Q: The target is the CRISPR type III-B/RAMP module-associated protein Cmr5 from Thermotogae.

Target sequence: MCEETKNIDQICAKYSFEITNRMIDDKHTPKEVLNLITKALSVLQQQGLYALGLFCMVENGTKQILDKSIEILGELKLLENSSEEDKLLQISKLSEKIHDLMFAIEVIEKTLIYARYHAKARVKESKNQGEEK

Starting minibinder: NNSEKEKKAKYGLKDIANGVAMLVMKEIKKSKSEKEAKKAVEKTIKELRKEAYKEAPPEISKEALDKSFDNMKEFFLEYLPEIFKILH

Predicted structure:
């Protein structure tokens, strides 16, 4: 089972929680967060990692999704290391290696699926609190 | 087996889409105005779709290709002002 060393499931779970919490900390409502994560997941699933990166640069409120995705890929040693390089450039370089690209997509997809569930839970919490009034 | 064939088709489609997005960005970067960029997006998507019909692996259906290229076109046209601004 799990040991002290990190594994992929633990990384996906940790960053999914951080994405959702950071977006709410950035003053997006739980419903907005759910909507944005759902859109980002759809872009990744239909159009790939580069398009996800571009979506996050042009859609307001999605910066945390891109930032955390780059952190995940760096932690997994999938990026050539220059912290000063443009994020889209880093993704384009990763895209040259098909096996790395597909692995990156799988990990980020799992992370966003988990983040979507966290956002759904936060929406339910906000609805229950409002109904109690 | 069918599970591996489906997985291979899904990965092939994402690889194609990933490459298409990078090529469309390159054409937008060359463009001198949003109007020129819009035309470049439409032209580039049309040309790459035609190429994909010929070159895509056989496990990827024409319907899946069409949906992917339609989504890509809609994405780039929806966000074109912001994309153009980032690049210029």
């Amino acid at each position: 089972m799990c040991e002290e060393t990190k594994n992929i499931d633990q990384i996906c779970a940790k960053y999914s929680f951080e994405i959702t919490n950071r977006m709410i900390d950035d003053k997006h409502t739980p419903k907005e967060v759910l909507n944005l994560i759902t859109k980002a997941l759809s872009v990744l699933q239909q159009q790939g990692l580069y398009a996800l990166g571009l979506f996050c640069m042009v859609e307001n409120g999605t910066k945390q999704i891109l930032d955390k995705s780059i952190e995940i890929l760096g932690e997994l040693k999938l990026l050539e290391n220059s912290s000063e390089e443009d994020k889209l450039l880093q993704i384009s370089k990763l895209s040259e290696k098909i096996h790395d690209l597909m692995f990156a997509i799988e990990v980020i997809e799992k992370t966003l699926i988990y983040a979507r569930y966290h956002a759904k839970a936060r929406v339910k919490e906000s609805k229950n609190q409002g109904e109690e009034k | 087996n069918n599970s591996e064939k489906e997985k291979k088709a899904k990965y092939g489609l994402k690889d194609i889409a990933n490459g298409v997005a990078m090529l469309v960005m390159k054409e937008i970067k060359k463009s001198k105005s949003e109007k020129e960029a819009k035309k470049a997006v439409e032209k580039t998507i049309k040309e790459l779709r035609k190429e994909a019909y010929k070159e895509a692996p056989p496990e990827i259906s024409k319907e899946a290709l069409d949906k992917s290229f339609d989504n890509m076109k809609e994405f780039f046209l929806e966000y074109l002002p912001e994309i153009f601004k980032i690049l210029h």

A: All structures and binding outcomes here are computed, not measured.

Q: The first variant changes binder alanine 21 to lysine and serine 68 to aspartate. Ala21 grazes target Tyr50 and Ala51, and Ser68 just reaches target Gln46. What happens?

A: Predicted affinity falls sharply, and no reliable binding pose emerges. There may be too little room for a long lysine, or a cost to burying either charge. The starting design remains the incumbent.

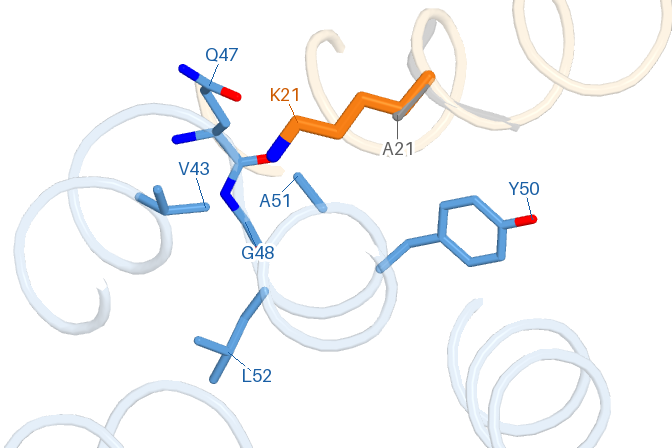
Alanine 21 to lysine is overlaid on the earlier pose near target Tyr50 and Ala51, with the old side chain gray, the new one orange and target residues blue. Dashes in these pictures mark polar contacts in a single prediction; a bond that most other predictions lack is treated as absent in the text.

Q: What about tyrosine 11 to glutamine with methionine 22 to valine? Tyr11 touches target Met102 and hydrogen-bonds to Glu106; Met22 lies against target Tyr50, Ser92 and Ser95.

A: The pair is computed to be strongly unfavorable. Gln11 only brushes target Met102, and Val22 keeps just Tyr50. Loosening two sites on the binder's first helix together may be costly, but neither change can be blamed alone.

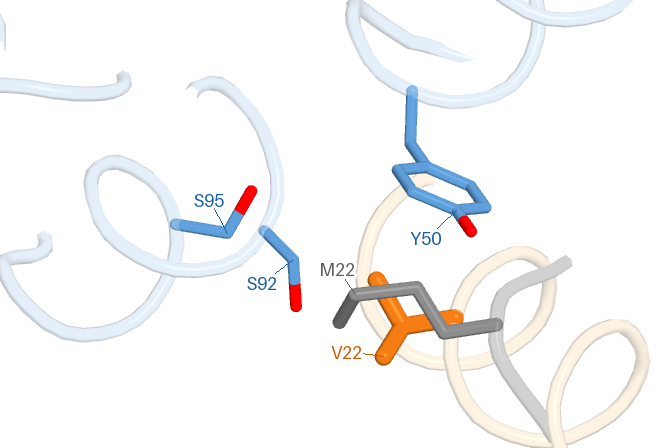
Methionine 22 to valine is shown with target Tyr50, Ser92 and Ser95.

Q: In the binder's third helix, Glu82 rests on target Val58. How does glutamate 82 to tryptophan fare?

A: Predicted affinity falls steeply, leaving no trustworthy pose. The bulky indole may not fit, though no contacts are available to confirm that.

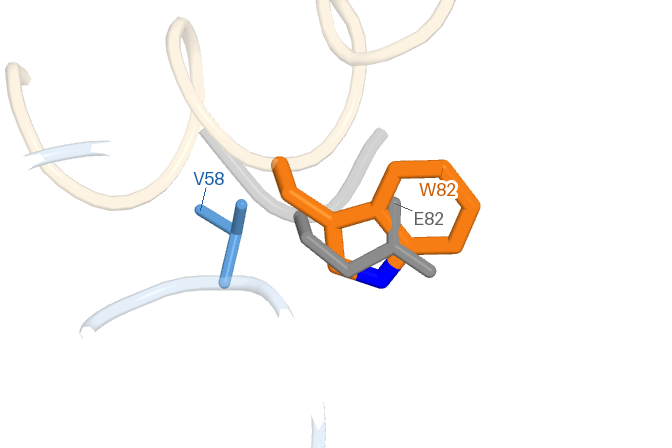
Glutamate 82 to tryptophan appears beside target Val58.

Q: And glutamate 82 to histidine, plus isoleucine 86 to phenylalanine, where Ile86 touches target Met57?

A: Predicted affinity holds about level, so the incumbent stays. His82 retains target Val58, while Phe86 reaches target Met57, Val58 and Leu88. Binder Ile83 also gains Val58, but binder Phe75 loses target Leu54, possibly offsetting the added packing.

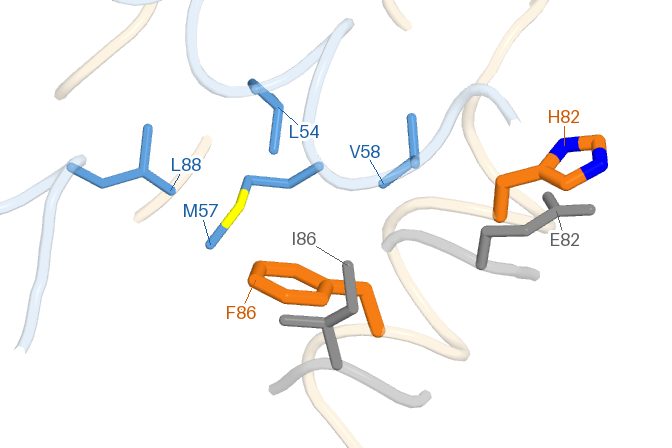
Glutamate 82 to histidine and isoleucine 86 to phenylalanine are shown with target Leu54, Met57, Val58 and Leu88.

Q: Binder Tyr79 sits against target Phe55, Val58 and Glu59, hydrogen-bonding to the last. What does tyrosine 79 to methionine do?

A: It is computed to be unfavorable. Met79 keeps Phe55 and Val58 but loses Glu59, while binder Phe75 gains target Ala51. A flexible chain may suit this spot less than a ring, but the contacts alone do not settle the cause.

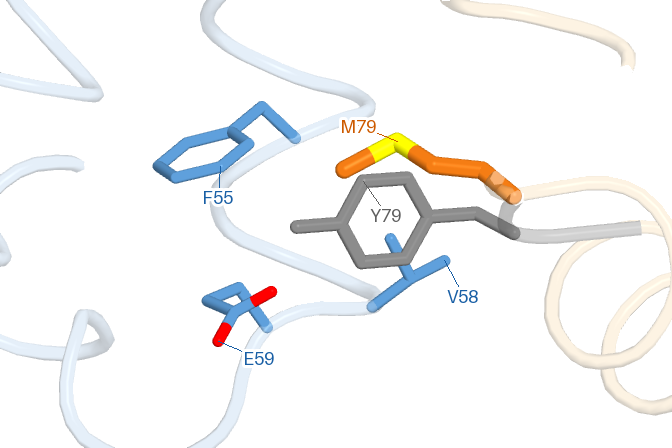
Tyrosine 79 to methionine is shown with target Phe55, Val58 and Glu59.

Q: Binder Asn71, also in the third helix, hydrogen-bonds to target Gln46. What about asparagine 71 to arginine?

A: Predicted affinity rises, and this variant becomes the incumbent. Arg71 lies along Gln46 and makes a backbone hydrogen bond with target Gln47. Its longer chain plausibly offers more packing surface while remaining compatible with these polar neighbors.

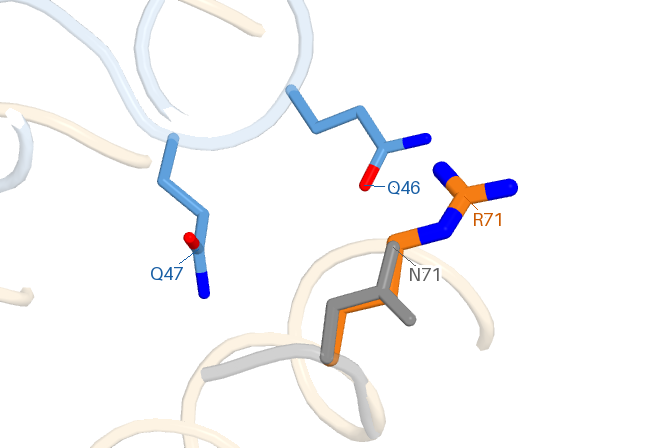
Asparagine 71 to arginine appears beside target Gln46 and Gln47.

Q: Next come tyrosine 11 to glutamate and aspartate 15 to arginine. Tyr11 meets target Met102 and Glu106, and Asp15 meets target Ile98. The result?

A: Together they are computed to be favorable, and both are carried forward. Glu11 keeps Met102 without the Glu106 hydrogen bond, and Arg15 keeps Ile98. These contacts do not explain the gain; opposite charges a turn apart might stabilize the binder's helix.

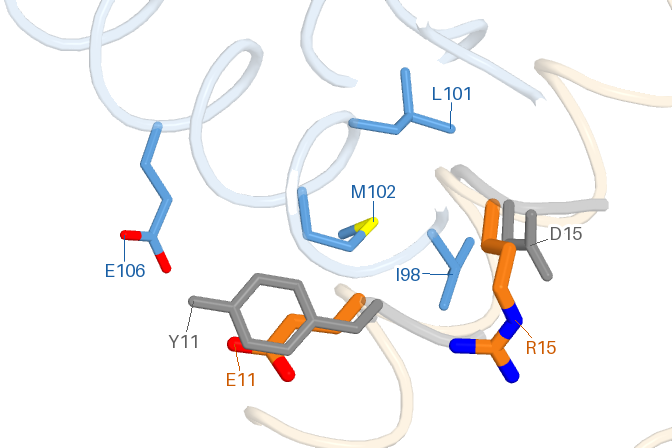
Tyrosine 11 to glutamate and aspartate 15 to arginine are shown with target Ile98, Leu101, Met102 and Glu106.

Q: How about arginine 71 to alanine with tyrosine 79 to asparagine? Arg71 contacts target Gln46 and Gln47; Tyr79 contacts target Phe55, Val58 and Glu59.

A: Predicted affinity falls far below the incumbent's, and the binder cannot be placed reliably. Shortening both side chains probably strips too much support from the third helix at once.

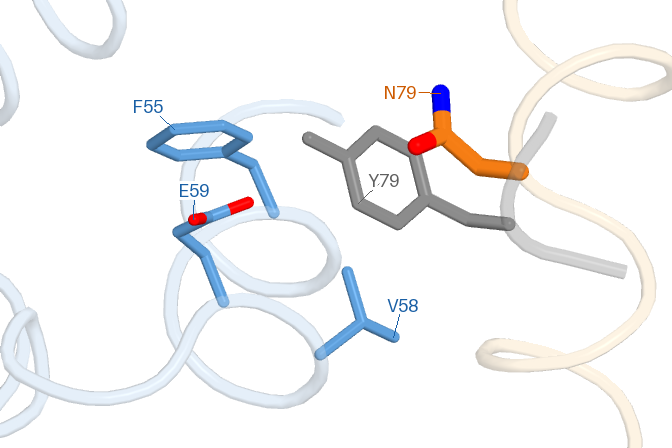
Tyrosine 79 to asparagine appears with target Phe55, Val58 and Glu59.

Q: Binder Asn18 hydrogen-bonds to target Ser95 and the backbone of Gln47, Leu49 and Tyr50, and touches Leu101. Binder Met22 still meets target Tyr50, Ser92 and Ser95. What follows from asparagine 18 to methionine and methionine 22 to histidine?

A: The combination is computed to be highly unfavorable, with no dependable pose. Methionine cannot reproduce the amide's hydrogen bonds, a likely cause, although His22 may contribute.

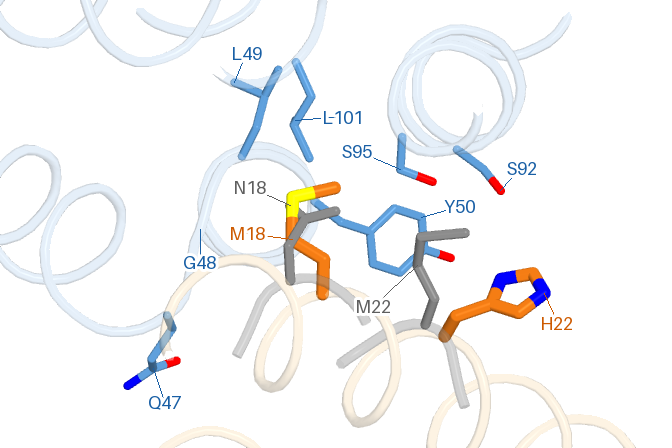
Asparagine 18 to methionine and methionine 22 to histidine are shown near target Leu49, Tyr50, Ser92 and Ser95.

Q: What of methionine 22 to isoleucine with methionine 25 to alanine? Met25, a turn further along, leans on target Tyr50 and Leu54.

A: Predicted affinity rises, and both changes join the incumbent. Ile22 and Ala25 each touch only Tyr50. Binder Phe75 gains target Val43 and Ala51, while binder Arg71 loses its bond to target Gln47. Smaller side chains may let the phenylalanine settle deeper.

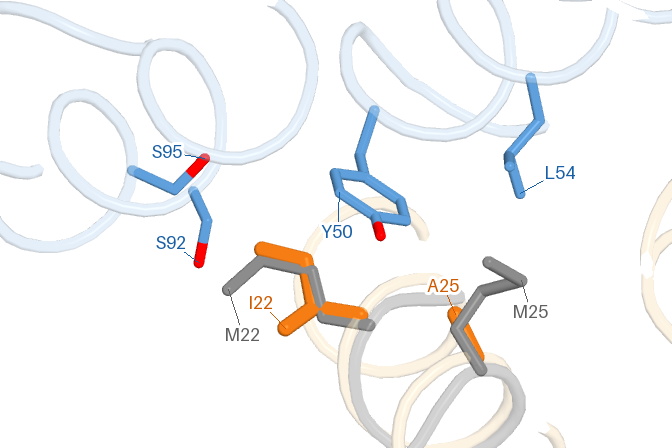
Methionine 22 to isoleucine and methionine 25 to alanine appear with target Tyr50, Leu54, Ser92 and Ser95.

Q: Binder Lys14 touches target Gln45 and forms a salt bridge with Glu109. How does lysine 14 to glutamine compare?

A: Predicted affinity is essentially unchanged, so lysine stays. Gln14 contacts target Ile105, and binder Lys10 takes over the salt bridge, which may compensate.

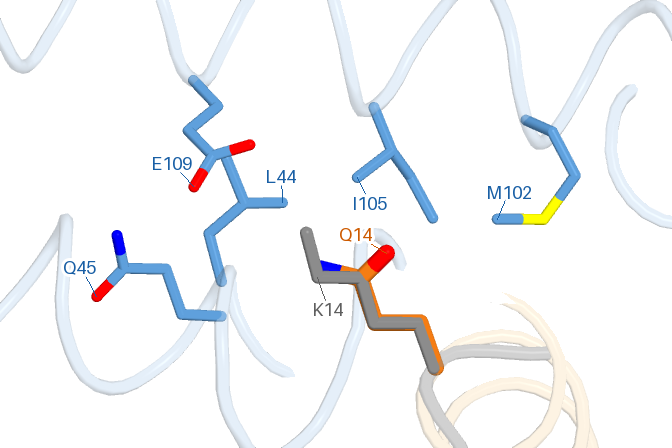
Lysine 14 to glutamine is shown near target Gln45, Ile105 and Glu109.

Q: And glutamate 11 to aspartate with phenylalanine 75 to glutamine? Glu11 touches target Met102; Phe75 nestles among target Val43, Ala51, Leu54 and Phe55.

A: Here predicted affinity falls. Asp11 keeps Met102 but sits near the like charge of target Glu106. Gln75 only skims target Val43, Gln47 and Phe55. Repulsion and lost hydrophobic packing could both matter, apparently outweighing new contacts from binder Asn18 and Ile22.

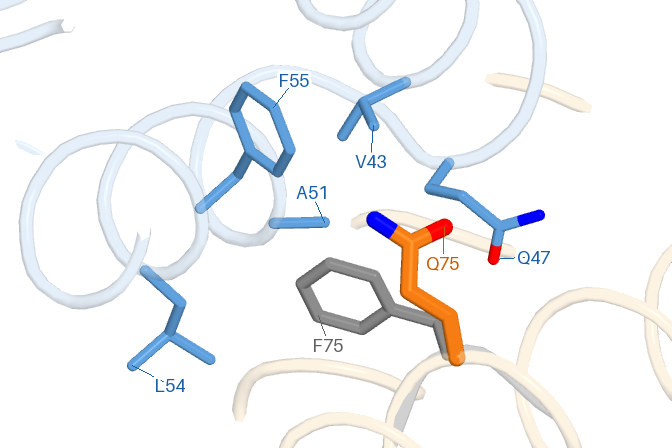
Phenylalanine 75 to glutamine appears among target Val43, Gln47, Ala51, Leu54 and Phe55.

Q: Another variant has asparagine 18 to arginine and phenylalanine 75 to valine. Asn18 bonds to target Leu49, Tyr50 and Ser95, and Phe75 occupies that same patch. What happens?

A: Predicted affinity falls heavily, and no convincing pose remains. Arginine is probably too long for the asparagine's site and valine too short for the patch, but their effects cannot be separated.

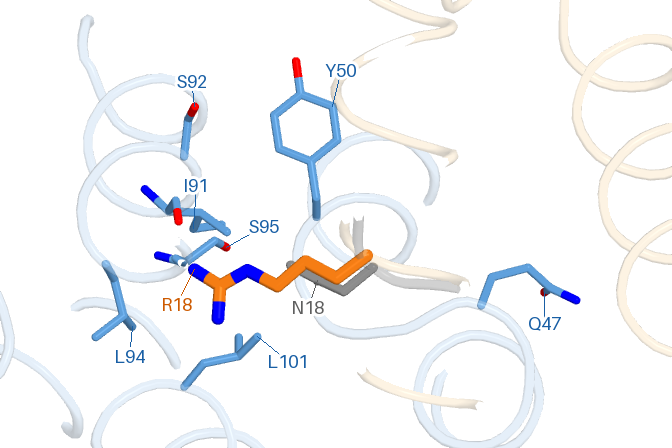
Asparagine 18 to arginine is overlaid on the earlier pose near target Tyr50, Ser95 and Leu101.

Q: What about isoleucine 22 to valine with tyrosine 79 to asparagine? Ile22 touches target Tyr50, and Tyr79 meets target Phe55, Val58 and Glu59.

A: The pair is computed to be roughly neutral and is not kept. Val22 retains Tyr50, and Asn79 only Val58. Binder Phe75 loses target Val43, but binder Ala21 gains Tyr50 and binder Arg71 hydrogen-bonds to target Gln46. Both changes appeared in much poorer variants, so their effects seem to depend on the surrounding sequence.

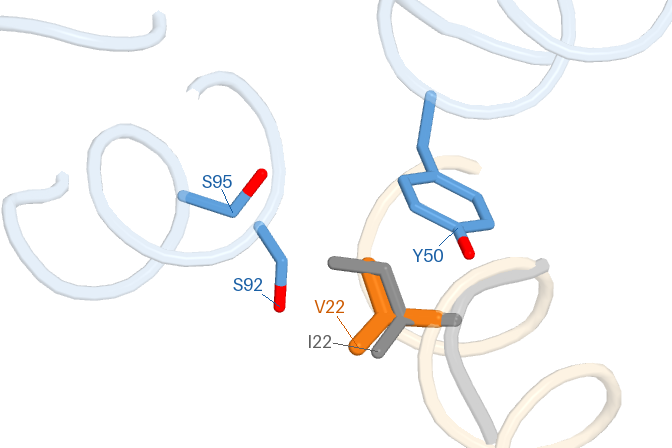
Isoleucine 22 to valine is shown with target Tyr50, Ser92 and Ser95.

Q: With those same Tyr79 contacts, what does tyrosine 79 to phenylalanine do alone?

A: Predicted affinity hardly moves, and the incumbent stands. Phe79 keeps target Phe55 and Val58, and binder Ala21 gains target Tyr50. The hydroxyl's bond to target Glu59 appears dispensable.

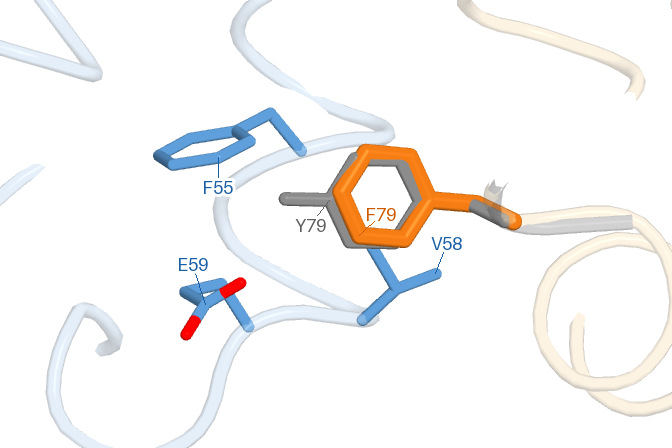
Tyrosine 79 to phenylalanine appears beside target Phe55, Val58 and Glu59.

Q: Binder Glu11 touches target Met102, and binder Ile83 touches target Leu54. How do glutamate 11 to tyrosine and isoleucine 83 to alanine fare?

A: They leave predicted affinity about the same, and neither is adopted. Both new residues keep those partners, while binder Ala21 gains target Tyr50 and binder Ile22 gains target Ser92. Both positions seem to allow some latitude.

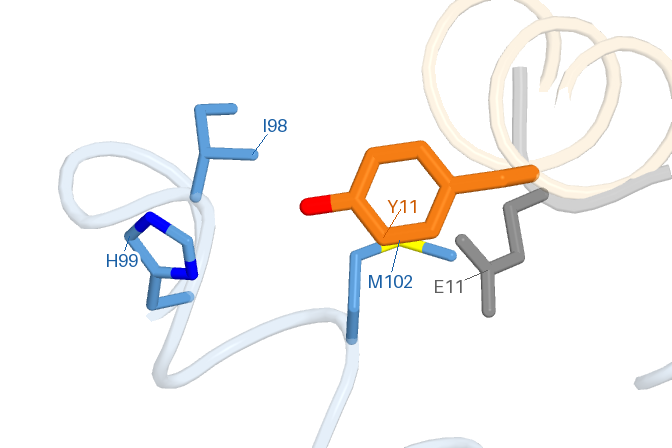
Glutamate 11 to tyrosine is shown with target Ile98, His99 and Met102.

Q: Which design is best overall?

A: The incumbent, carrying tyrosine 11 to glutamate, aspartate 15 to arginine, methionine 22 to isoleucine, methionine 25 to alanine and asparagine 71 to arginine. Its predicted affinity is far above the start's, and its interface is modelled with confidence.

Final sequence: NNSEKEKKAKEGLKRIANGVAILVAKEIKKSKSEKEAKKAVEKTIKELRKEAYKEAPPEISKEALDKSFDRMKEFFLEYLPEIFKILH

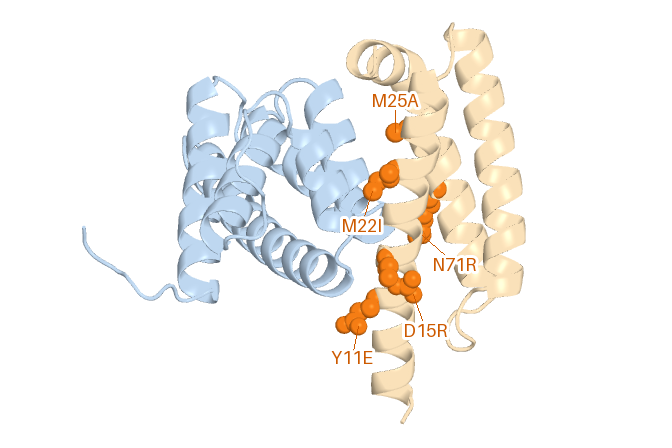
The whole complex shows the target in pale blue and the binder in pale orange, with side chains that differ from the start as orange spheres.

Q: What does this target want from a binder?

A: The predictions favor two apparent anchors, though neither is changed in isolation: a compact amide at binder position 18, bonding to target Ser95 and the Leu49 and Tyr50 backbone, and an aromatic ring at 75, covering target Val43, Ala51, Leu54 and Phe55. Around them, they favor arginine at 71 against target Gln46, a branched hydrophobic residue at 22 paired with alanine at 25 beside target Tyr50, and arginine at 15 over target Ile98, introduced alongside glutamate at 11.

Binder positions 11, 14, 83 and 86 accept some alternatives, and either tyrosine or phenylalanine serves at 79. The predictions argue against tryptophan at 82, methionine at 79, charges at 21 and 68 together, shortening 71 and 79 together, long side chains at 18, and small or polar ones at 75.